Designing a nanobody against PRTRC system protein C

The surface covered by the binder is a short helix, a nearby strand and the loops adjoining them on PRTRC system protein C from Mucilaginibacter. The binder is a nanobody of 124 residues, which reaches this surface mainly through its three variable loops, CDR1, CDR2 and CDR3. Nothing here has been assayed: the structures and all effects on binding are computed predictions.

The target sequence, which may be one domain of the protein: MKVNKLQRVFLHKVNGQDIRLTDPNENFTISDVQHFYGGTYPILTNAKITGPEIVNGEAQYRFETTMGTKG

The starting nanobody: QVQLQQSGGGLVQAGGSLRLSCAASGRTFSNYFMGWFRQAPGKEREFVGGITGGGGYTTYADSVRGRFTISRDDAKATVYLQMNSLKPEDTAVYYCATVRLRPLGGYIPPEWIWGQGTQVTVSS

Predicted structure:
């Protein structure tokens, strides 16, 4: 019997707006997803990933990036 | 539109090795993820492994980790799957795949592009 599995969604904020990054494959680890998108969005490669939060039946993950000067 | 041309399959004894190739034609895809999938008769297509554009990150399904190696040659627009220590359960049609990312109004769905498939048969 197949258990319920929530669709994963990955959020990345660009210019104050969330962009939804579709799960490329259910069998990817979170790190795999990060590197999958990091090829197009290099800033995500070093992002901290938070979540999941369950919202409307979805498991929502968020890429948290650091924007600006590091000290 | 990009097209993927696969080669390198065949029949091999258990414990043997094969190297699969997947060459892209059309526009440049060097910044795109390249993956390998396989489908055995009566089963769903499953992820085998992948490599990021620009290199540097590879990932593998647990069932092949340590036995299969993915590499790419971006100058030739080609990705390779080196399969070692093959087992009868590795028998399947192997597909290479790449992805196009098109932003659509606040989200970016992956659009998978598939090669034609190549049969790998591992005899006991």
């Amino acid at each position: 019997m197949k258990v319920n599995k929530l669709q994963r969604v990955f959020l990345h904020k660009v210019n104050g707006q969330d962009i939804r990054l579709t799960d490329p494959n259910e069998n990817f680890t979170i790190s795999d997803v990060q590197h999958f998108y990091g090829g197009t969005y290099p800033i995500l490669t070093n992002a901290k990933i938070t979540g999941p939060e369950i919202v409307n039946g979805e498991a929502q993950y968020r890429f948290e990036t650091t924007m600006g000067t590091k000290g | 539109q990009v097209q993927l041309q696969q080669s390198g399959g065949g029949l091999v004894q258990a414990g043997g090795s094969l190297r699969l190739s997947c060459a892209a034609s059309g526009r440049t895809f060097s910044n795109y993820f390249m993956g390998w999938f396989r489908q055995a008769p009566g089963k769903e297509r499953e992820f085998v492994g992948g490599i990021t554009g620009g290199g540097g990150y590879t990932t593998y399904a647990d069932s092949v980790r340590g036995r299969f190696t993915i590499s790419r040659d971006d100058a030739k627009a080609t990705v390779y799957l080196q399969m070692n220590s093959l087992k009868p359960e590795d028998t399947a049609v192997y597909y290479c795949a790449t992805v196009r990312l098109r932003p659509l109004g606040g989200y970016i769905p992956p659009e998978w592009i598939w090669g034609q498939g190549t049969q790998v048969t591992v005899s006991s």

Residues are numbered sequentially along each chain, not by an antibody scheme. The target's strand carries Gln17 to Leu21, a loop follows with Thr22, Pro24 and Phe28, and the helical face runs from Ser31 to Thr40, with Tyr41 just beyond. Each trial makes one or more swaps in the running best, which at first is the starting nanobody.

Trial 1 puts serine in place of Val99, and glutamate in place of both Leu104 and Tyr107. The variant is predicted to reduce binding. Originally Val99 lies against the target's Phe36 and Tyr107 against its Arg20, while Leu104 has no lasting contact. The variant cannot be placed reliably on the target, and the three swaps share the blame.

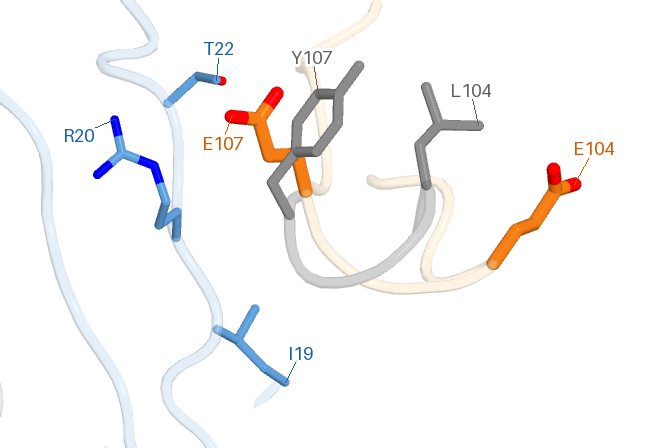
Glutamate in place of Leu104 and Tyr107, with old side chains gray, new ones orange and the target's Ile19, Arg20 and Thr22 blue. These views use one predicted model apiece and draw its polar contacts as dashes; the discussion ignores those that don't recur across predictions.

Trial 2 puts proline in place of Phe33, in CDR1. This sequence is expected to bind far more loosely, and its position on the target is uncertain. Phe33 nestles against the target's Phe28 and Phe36. Proline removes that aromatic ring and constrains the backbone, and either change could explain the loss.

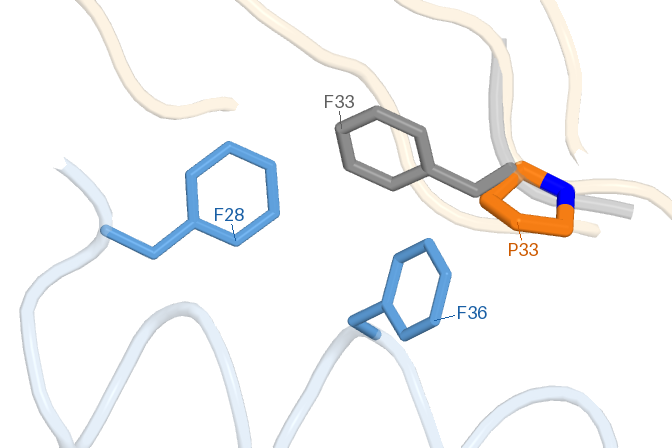
Proline in place of Phe33, overlaid on the earlier pose beside the target's Phe28 and Phe36.

Trial 3 puts aspartate in place of Thr52 and asparagine in place of Tyr57. The modelled complex shows severely impaired binding and no dependable arrangement. Both CDR2 residues had rested on the target's His35, with Tyr57 also hydrogen bonding to its Ser31 and Asp32. Asparagine may be too short to do the same, and the new aspartate may be repelled by Asp32.

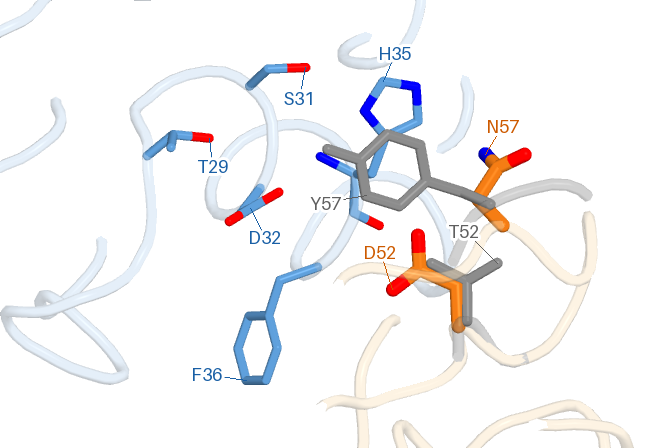
Aspartate in place of Thr52 and asparagine in place of Tyr57, overlaid on the earlier pose near the target's Ser31, Asp32 and His35.

Trial 4 puts serine in place of Leu101, in CDR3. The predicted effect on binding is essentially nothing. Leucine covers the target's Phe36, Tyr37 and Thr40, whereas serine makes no steady contact. The binder shifts, however: its Pro103 takes over that patch, perhaps compensating, while its Ile108 loses contacts with the strand. An unchanged outcome can thus conceal a changed interface. The swap is not kept.

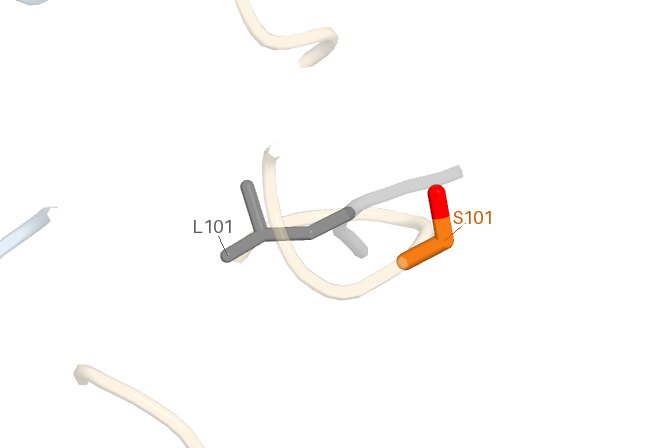
Serine in place of Leu101, with the old binder overlaid on the new pose.

Trial 5 puts lysine in place of Phe33 and phenylalanine in place of Leu101. The sequence is predicted to bind much more loosely, with no trustworthy pose. Both original residues touch the target's Phe36. Burying a charged lysine between that ring and Phe28 is a plausible cost, although this trial does not separate the swaps.

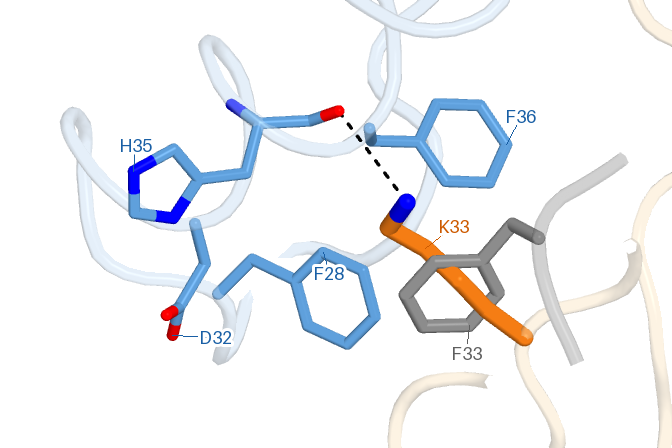
Lysine in place of Phe33, near the target's Phe28, Asp32, His35 and Phe36.

Trial 6 puts glutamate in place of Tyr107 and threonine in place of Pro109. The computed complex shows greatly improved binding, and this becomes the running best. Where tyrosine only leaned on the target's Arg20, glutamate forms a salt bridge with it and also touches Thr22. Thr109, like the proline, just grazes Thr22. Between them, the binder's Ile108 gains a backbone hydrogen bond to Thr22 and gives up the target's Tyr37 and Tyr41. Charge pairing and a freer backbone may both help, but the credit belongs to the pair: the same glutamate in different company fares poorly in trial 1.

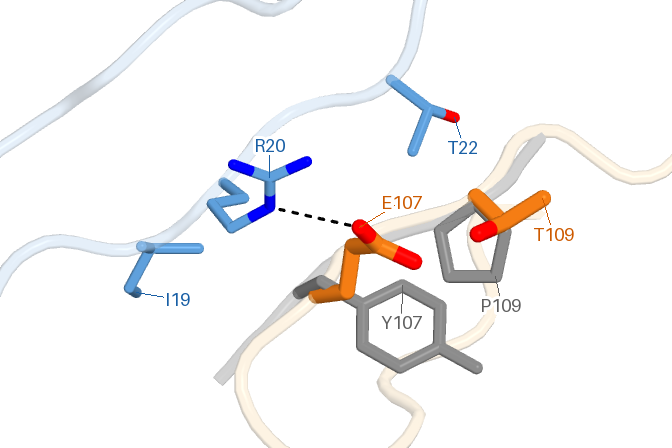
Glutamate in place of Tyr107 and threonine in place of Pro109, by the target's Ile19, Arg20 and Thr22.

Trial 7 puts threonine in place of Asn31. The variant does essentially nothing to predicted binding and is set aside. Asparagine has no steady partner and threonine merely brushes the target's Gly39, as suits a position at the rim.

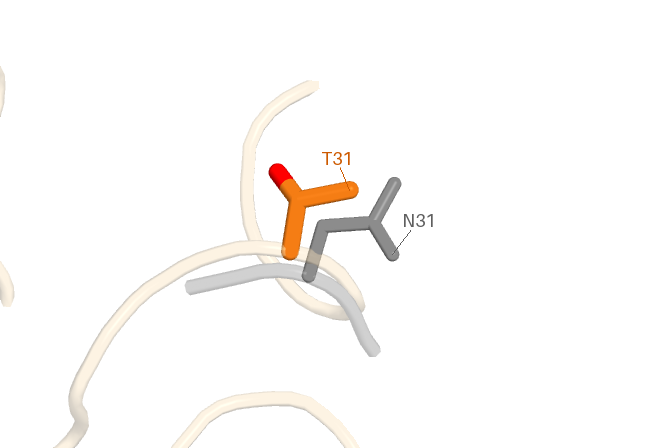
Threonine in place of the binder's Asn31.

Trial 8 puts phenylalanine in place of Tyr57. This sequence is expected to bind more loosely. The ring still rests on the target's His35, but the hydrogen bonds to Ser31 and Asp32 disappear, along with the packing on Asp32. Since the two side chains differ only by a hydroxyl, that group appears to anchor CDR2 to the polar end of the helix.

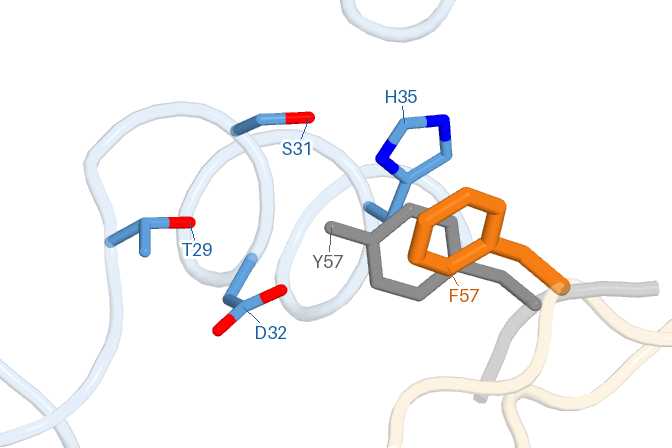
Phenylalanine in place of Tyr57, near the target's Ser31, Asp32 and His35.

Trial 9 puts tyrosine in place of Phe33, phenylalanine in place of Leu101 and leucine in place of Gly106. The modelled complex shows unchanged binding, so the running best stands. Phe101 extends to the target's Tyr41, and Leu106 reaches its Gln17 and Ile19. Meanwhile Tyr33 loses the target's Phe28, the binder's Tyr57 loses some of its hydrogen bonding, and the salt bridge lapses. Gains and losses may cancel.

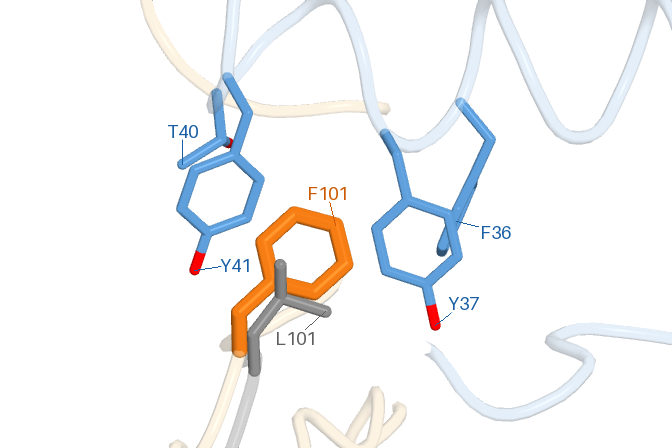
Phenylalanine in place of Leu101, among the target's Phe36, Tyr37, Thr40 and Tyr41.

Trial 10 puts leucine in place of Gly106, alone. The variant is predicted to improve binding and becomes the running best. Leucine keeps glycine's backbone hydrogen bond to the target's Arg20 and adds a side chain against Gln17 and Ile19, probably burying more nonpolar surface. The gain comes even though the Glu107 salt bridge drops out, and it suggests that the other swaps in trial 9 together offset this one.

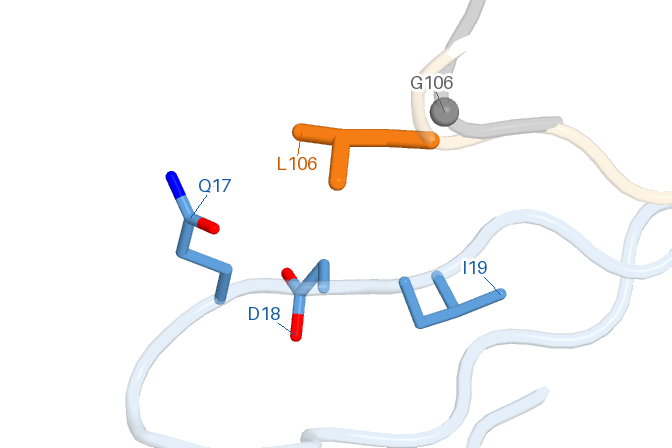
Leucine in place of Gly106, beside the target's Gln17, Asp18 and Ile19.

Trial 11 puts aspartate in place of Leu101, and threonine in place of both Ile108 and Trp112. The sequence is expected to bind far more loosely and finds no reliable seat. Leu101 had covered the helix, Ile108 the target's Ile19 and Leu21, and Trp112 its Phe28 and Phe36. Exchanging all this hydrophobic bulk for small polar or charged groups probably undermines CDR3, though the individual costs are unknown.

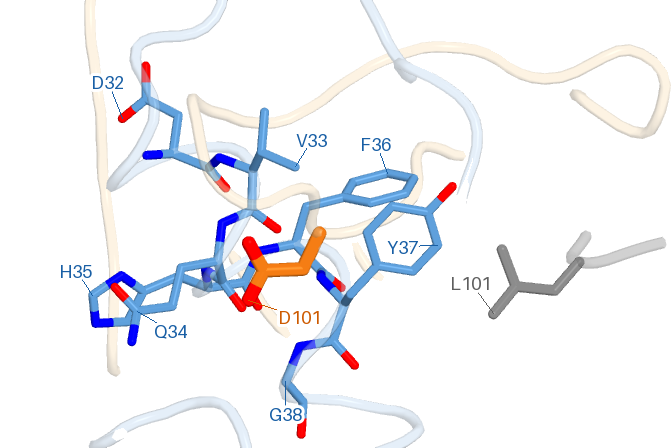
Aspartate in place of Leu101, overlaid on the earlier pose along the target's Asp32 to Gly38.

Trial 12 puts isoleucine in place of Thr52. The computed complex shows unchanged binding, and threonine stays. Isoleucine retains the target's His35 and adds Phe36, while the binder's Ile108 gains Tyr41 and its Trp112 slips off Phe28. The site seems to accept either branched side chain.

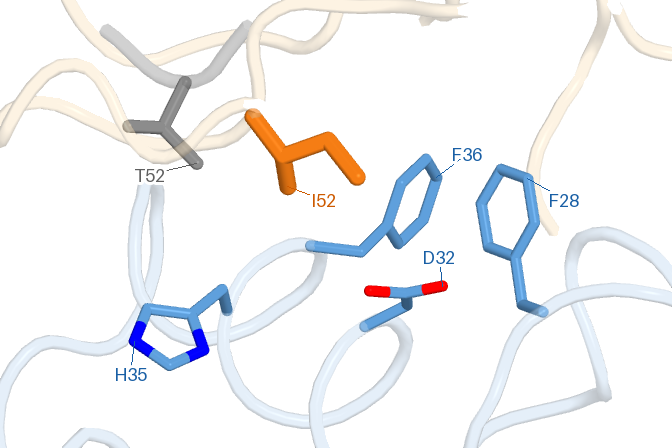
Isoleucine in place of Thr52, near the target's Phe28, Asp32, His35 and Phe36.

Trial 13 puts tyrosine in place of Thr52 and leucine in place of Trp112. The variant sharply reduces predicted binding, although the salt bridge returns. Tyr52 touches the target's His35 and Phe36, as isoleucine did, but Leu112 loses tryptophan's packing on Phe28 and Phe36 and its hydrogen bond to the Pro24 backbone. That is the likelier cause, though Tyr52 may also crowd the binder's Tyr57, which loses a hydrogen bond.

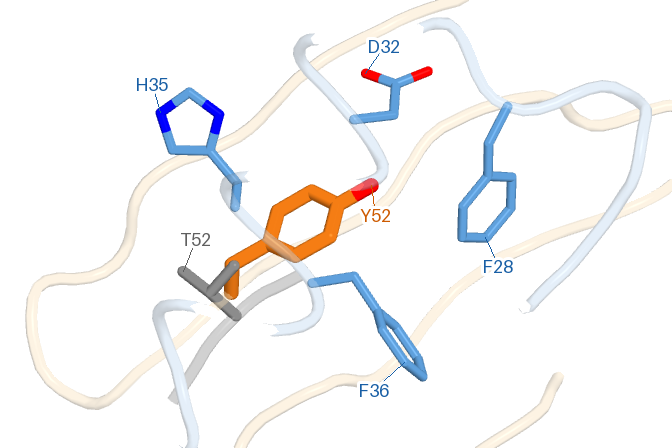
Tyrosine in place of Thr52, near the target's Phe28, Asp32, His35 and Phe36.

Trial 14 puts asparagine in place of Leu101. This sequence is predicted to bind more loosely. Asparagine hydrogen bonds to the target's Thr40 but gives up leucine's packing there and on Phe36 and Tyr37, apparently a poor exchange. Serine may have escaped this penalty in trial 4 because Pro103 moved in, which does not happen here.

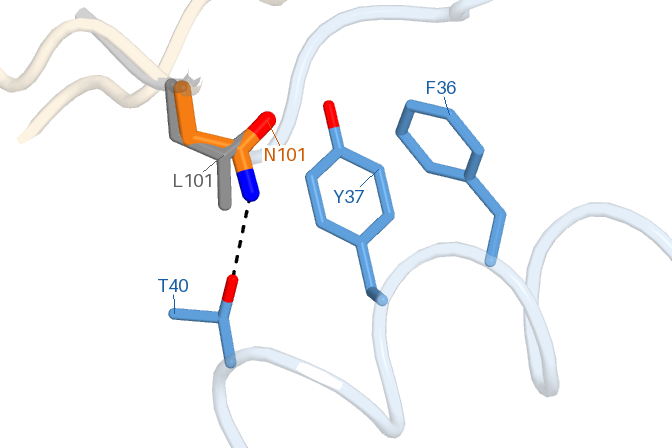
Asparagine in place of Leu101, by the target's Phe36, Tyr37 and Thr40.

Trial 15 puts arginine in place of Tyr32, proline in place of Gly53 and isoleucine in place of Pro103. The modelled complex shows improved binding and becomes the running best. None of the old residues holds the target steadily, nor does Arg32. Pro53 now sits on the target's Gly39, and its Tyr41 is brushed by Ile103 and regained by Ile108. Proline may also stiffen CDR2 usefully, but no swap can be credited alone.

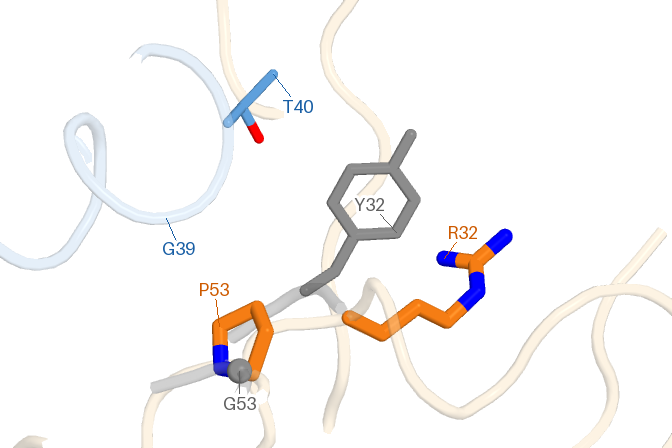
Proline in place of Gly53 and arginine in place of Tyr32, near the target's Gly39 and Thr40.

Trial 16 puts leucine in place of Phe33 and tryptophan in place of Tyr57. The variant is expected to reduce binding. Leucine keeps the target's Phe36 but misses Phe28. Tryptophan keeps His35 and a hydrogen bond to Asp32, but loses those to Ser31 and the Asp32 backbone. Each does only part of its predecessor's job, so either could contribute.

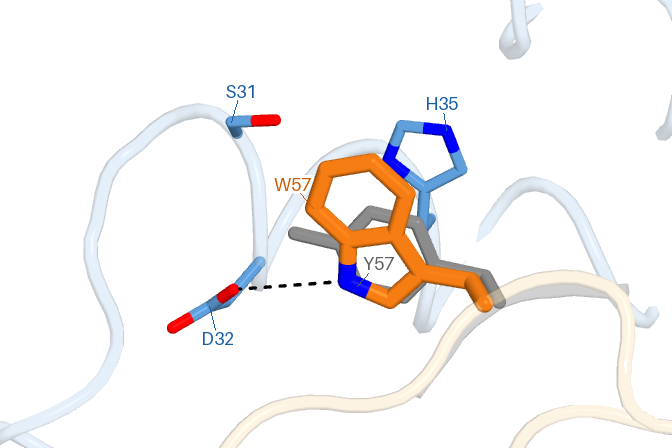
Tryptophan in place of Tyr57, near the target's Ser31, Asp32 and His35.

Trial 17 puts threonine in place of Asn31, valine in place of Arg100 and phenylalanine in place of Leu101. The sequence is predicted to bind with unchanged tightness and is not kept. Thr31 skims the target's Thr40, and position 100 has no steady contact either way. Phe101 covers Phe36, Tyr37 and Thr40 much as leucine does, but misses Tyr41, which leucine now reaches.

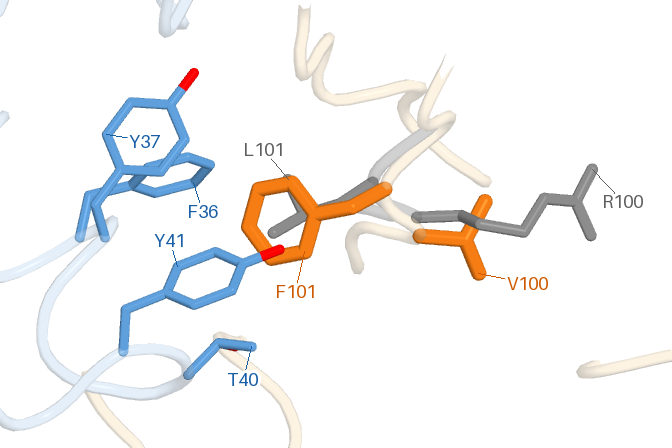
Phenylalanine in place of Leu101 and valine in place of Arg100, near the target's Phe36, Tyr37, Thr40 and Tyr41.

The best design overall is that of trial 15, carrying Arg32, Pro53, Ile103, Leu106, Glu107 and Thr109. It is predicted to bind far better than the start, with a confidently modelled interface that includes the salt bridge to the target's Arg20.

Its sequence: QVQLQQSGGGLVQAGGSLRLSCAASGRTFSNRFMGWFRQAPGKEREFVGGITPGGGYTTYADSVRGRFTISRDDAKATVYLQMNSLKPEDTAVYYCATVRLRILGLEITPEWIWGQGTQVTVSS

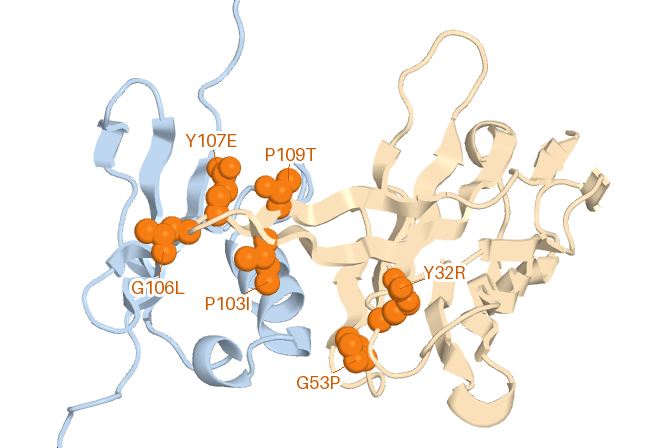
The whole final complex, with the target pale blue, the binder pale orange and side chains that differ from the start as orange spheres.

On this target, the predictions favor hydrophobic cover for the aromatic patch around Phe28, Phe36 and Tyr37. The binder supplies it chiefly with Phe33, Leu101 and Trp112, supported by Phe47, Val99 and Pro110. Phenylalanine also appears tolerable at position 101. At the target's Ser31 and Asp32, the preference is for hydrogen bond partners, with the binder's Tyr57 offering both a hydroxyl and a ring for His35, and Thr59 also bonding to Asp32.

Along the target's strand, the predictions favor backbone pairing through binder positions 106 and 108, with leucine and isoleucine side chains over the target's Ile19 and its neighbors. Glu107 opposite Arg20 is favored together with Thr109, although its salt bridge comes and goes. Arg32, Pro53 and Ile103 are likewise favored as a set. The changes to avoid are those that strip the aromatic rings from positions 33 and 112, remove the hydroxyl of Tyr57, or leave polar or charged groups on the aromatic patch with nothing else to cover it.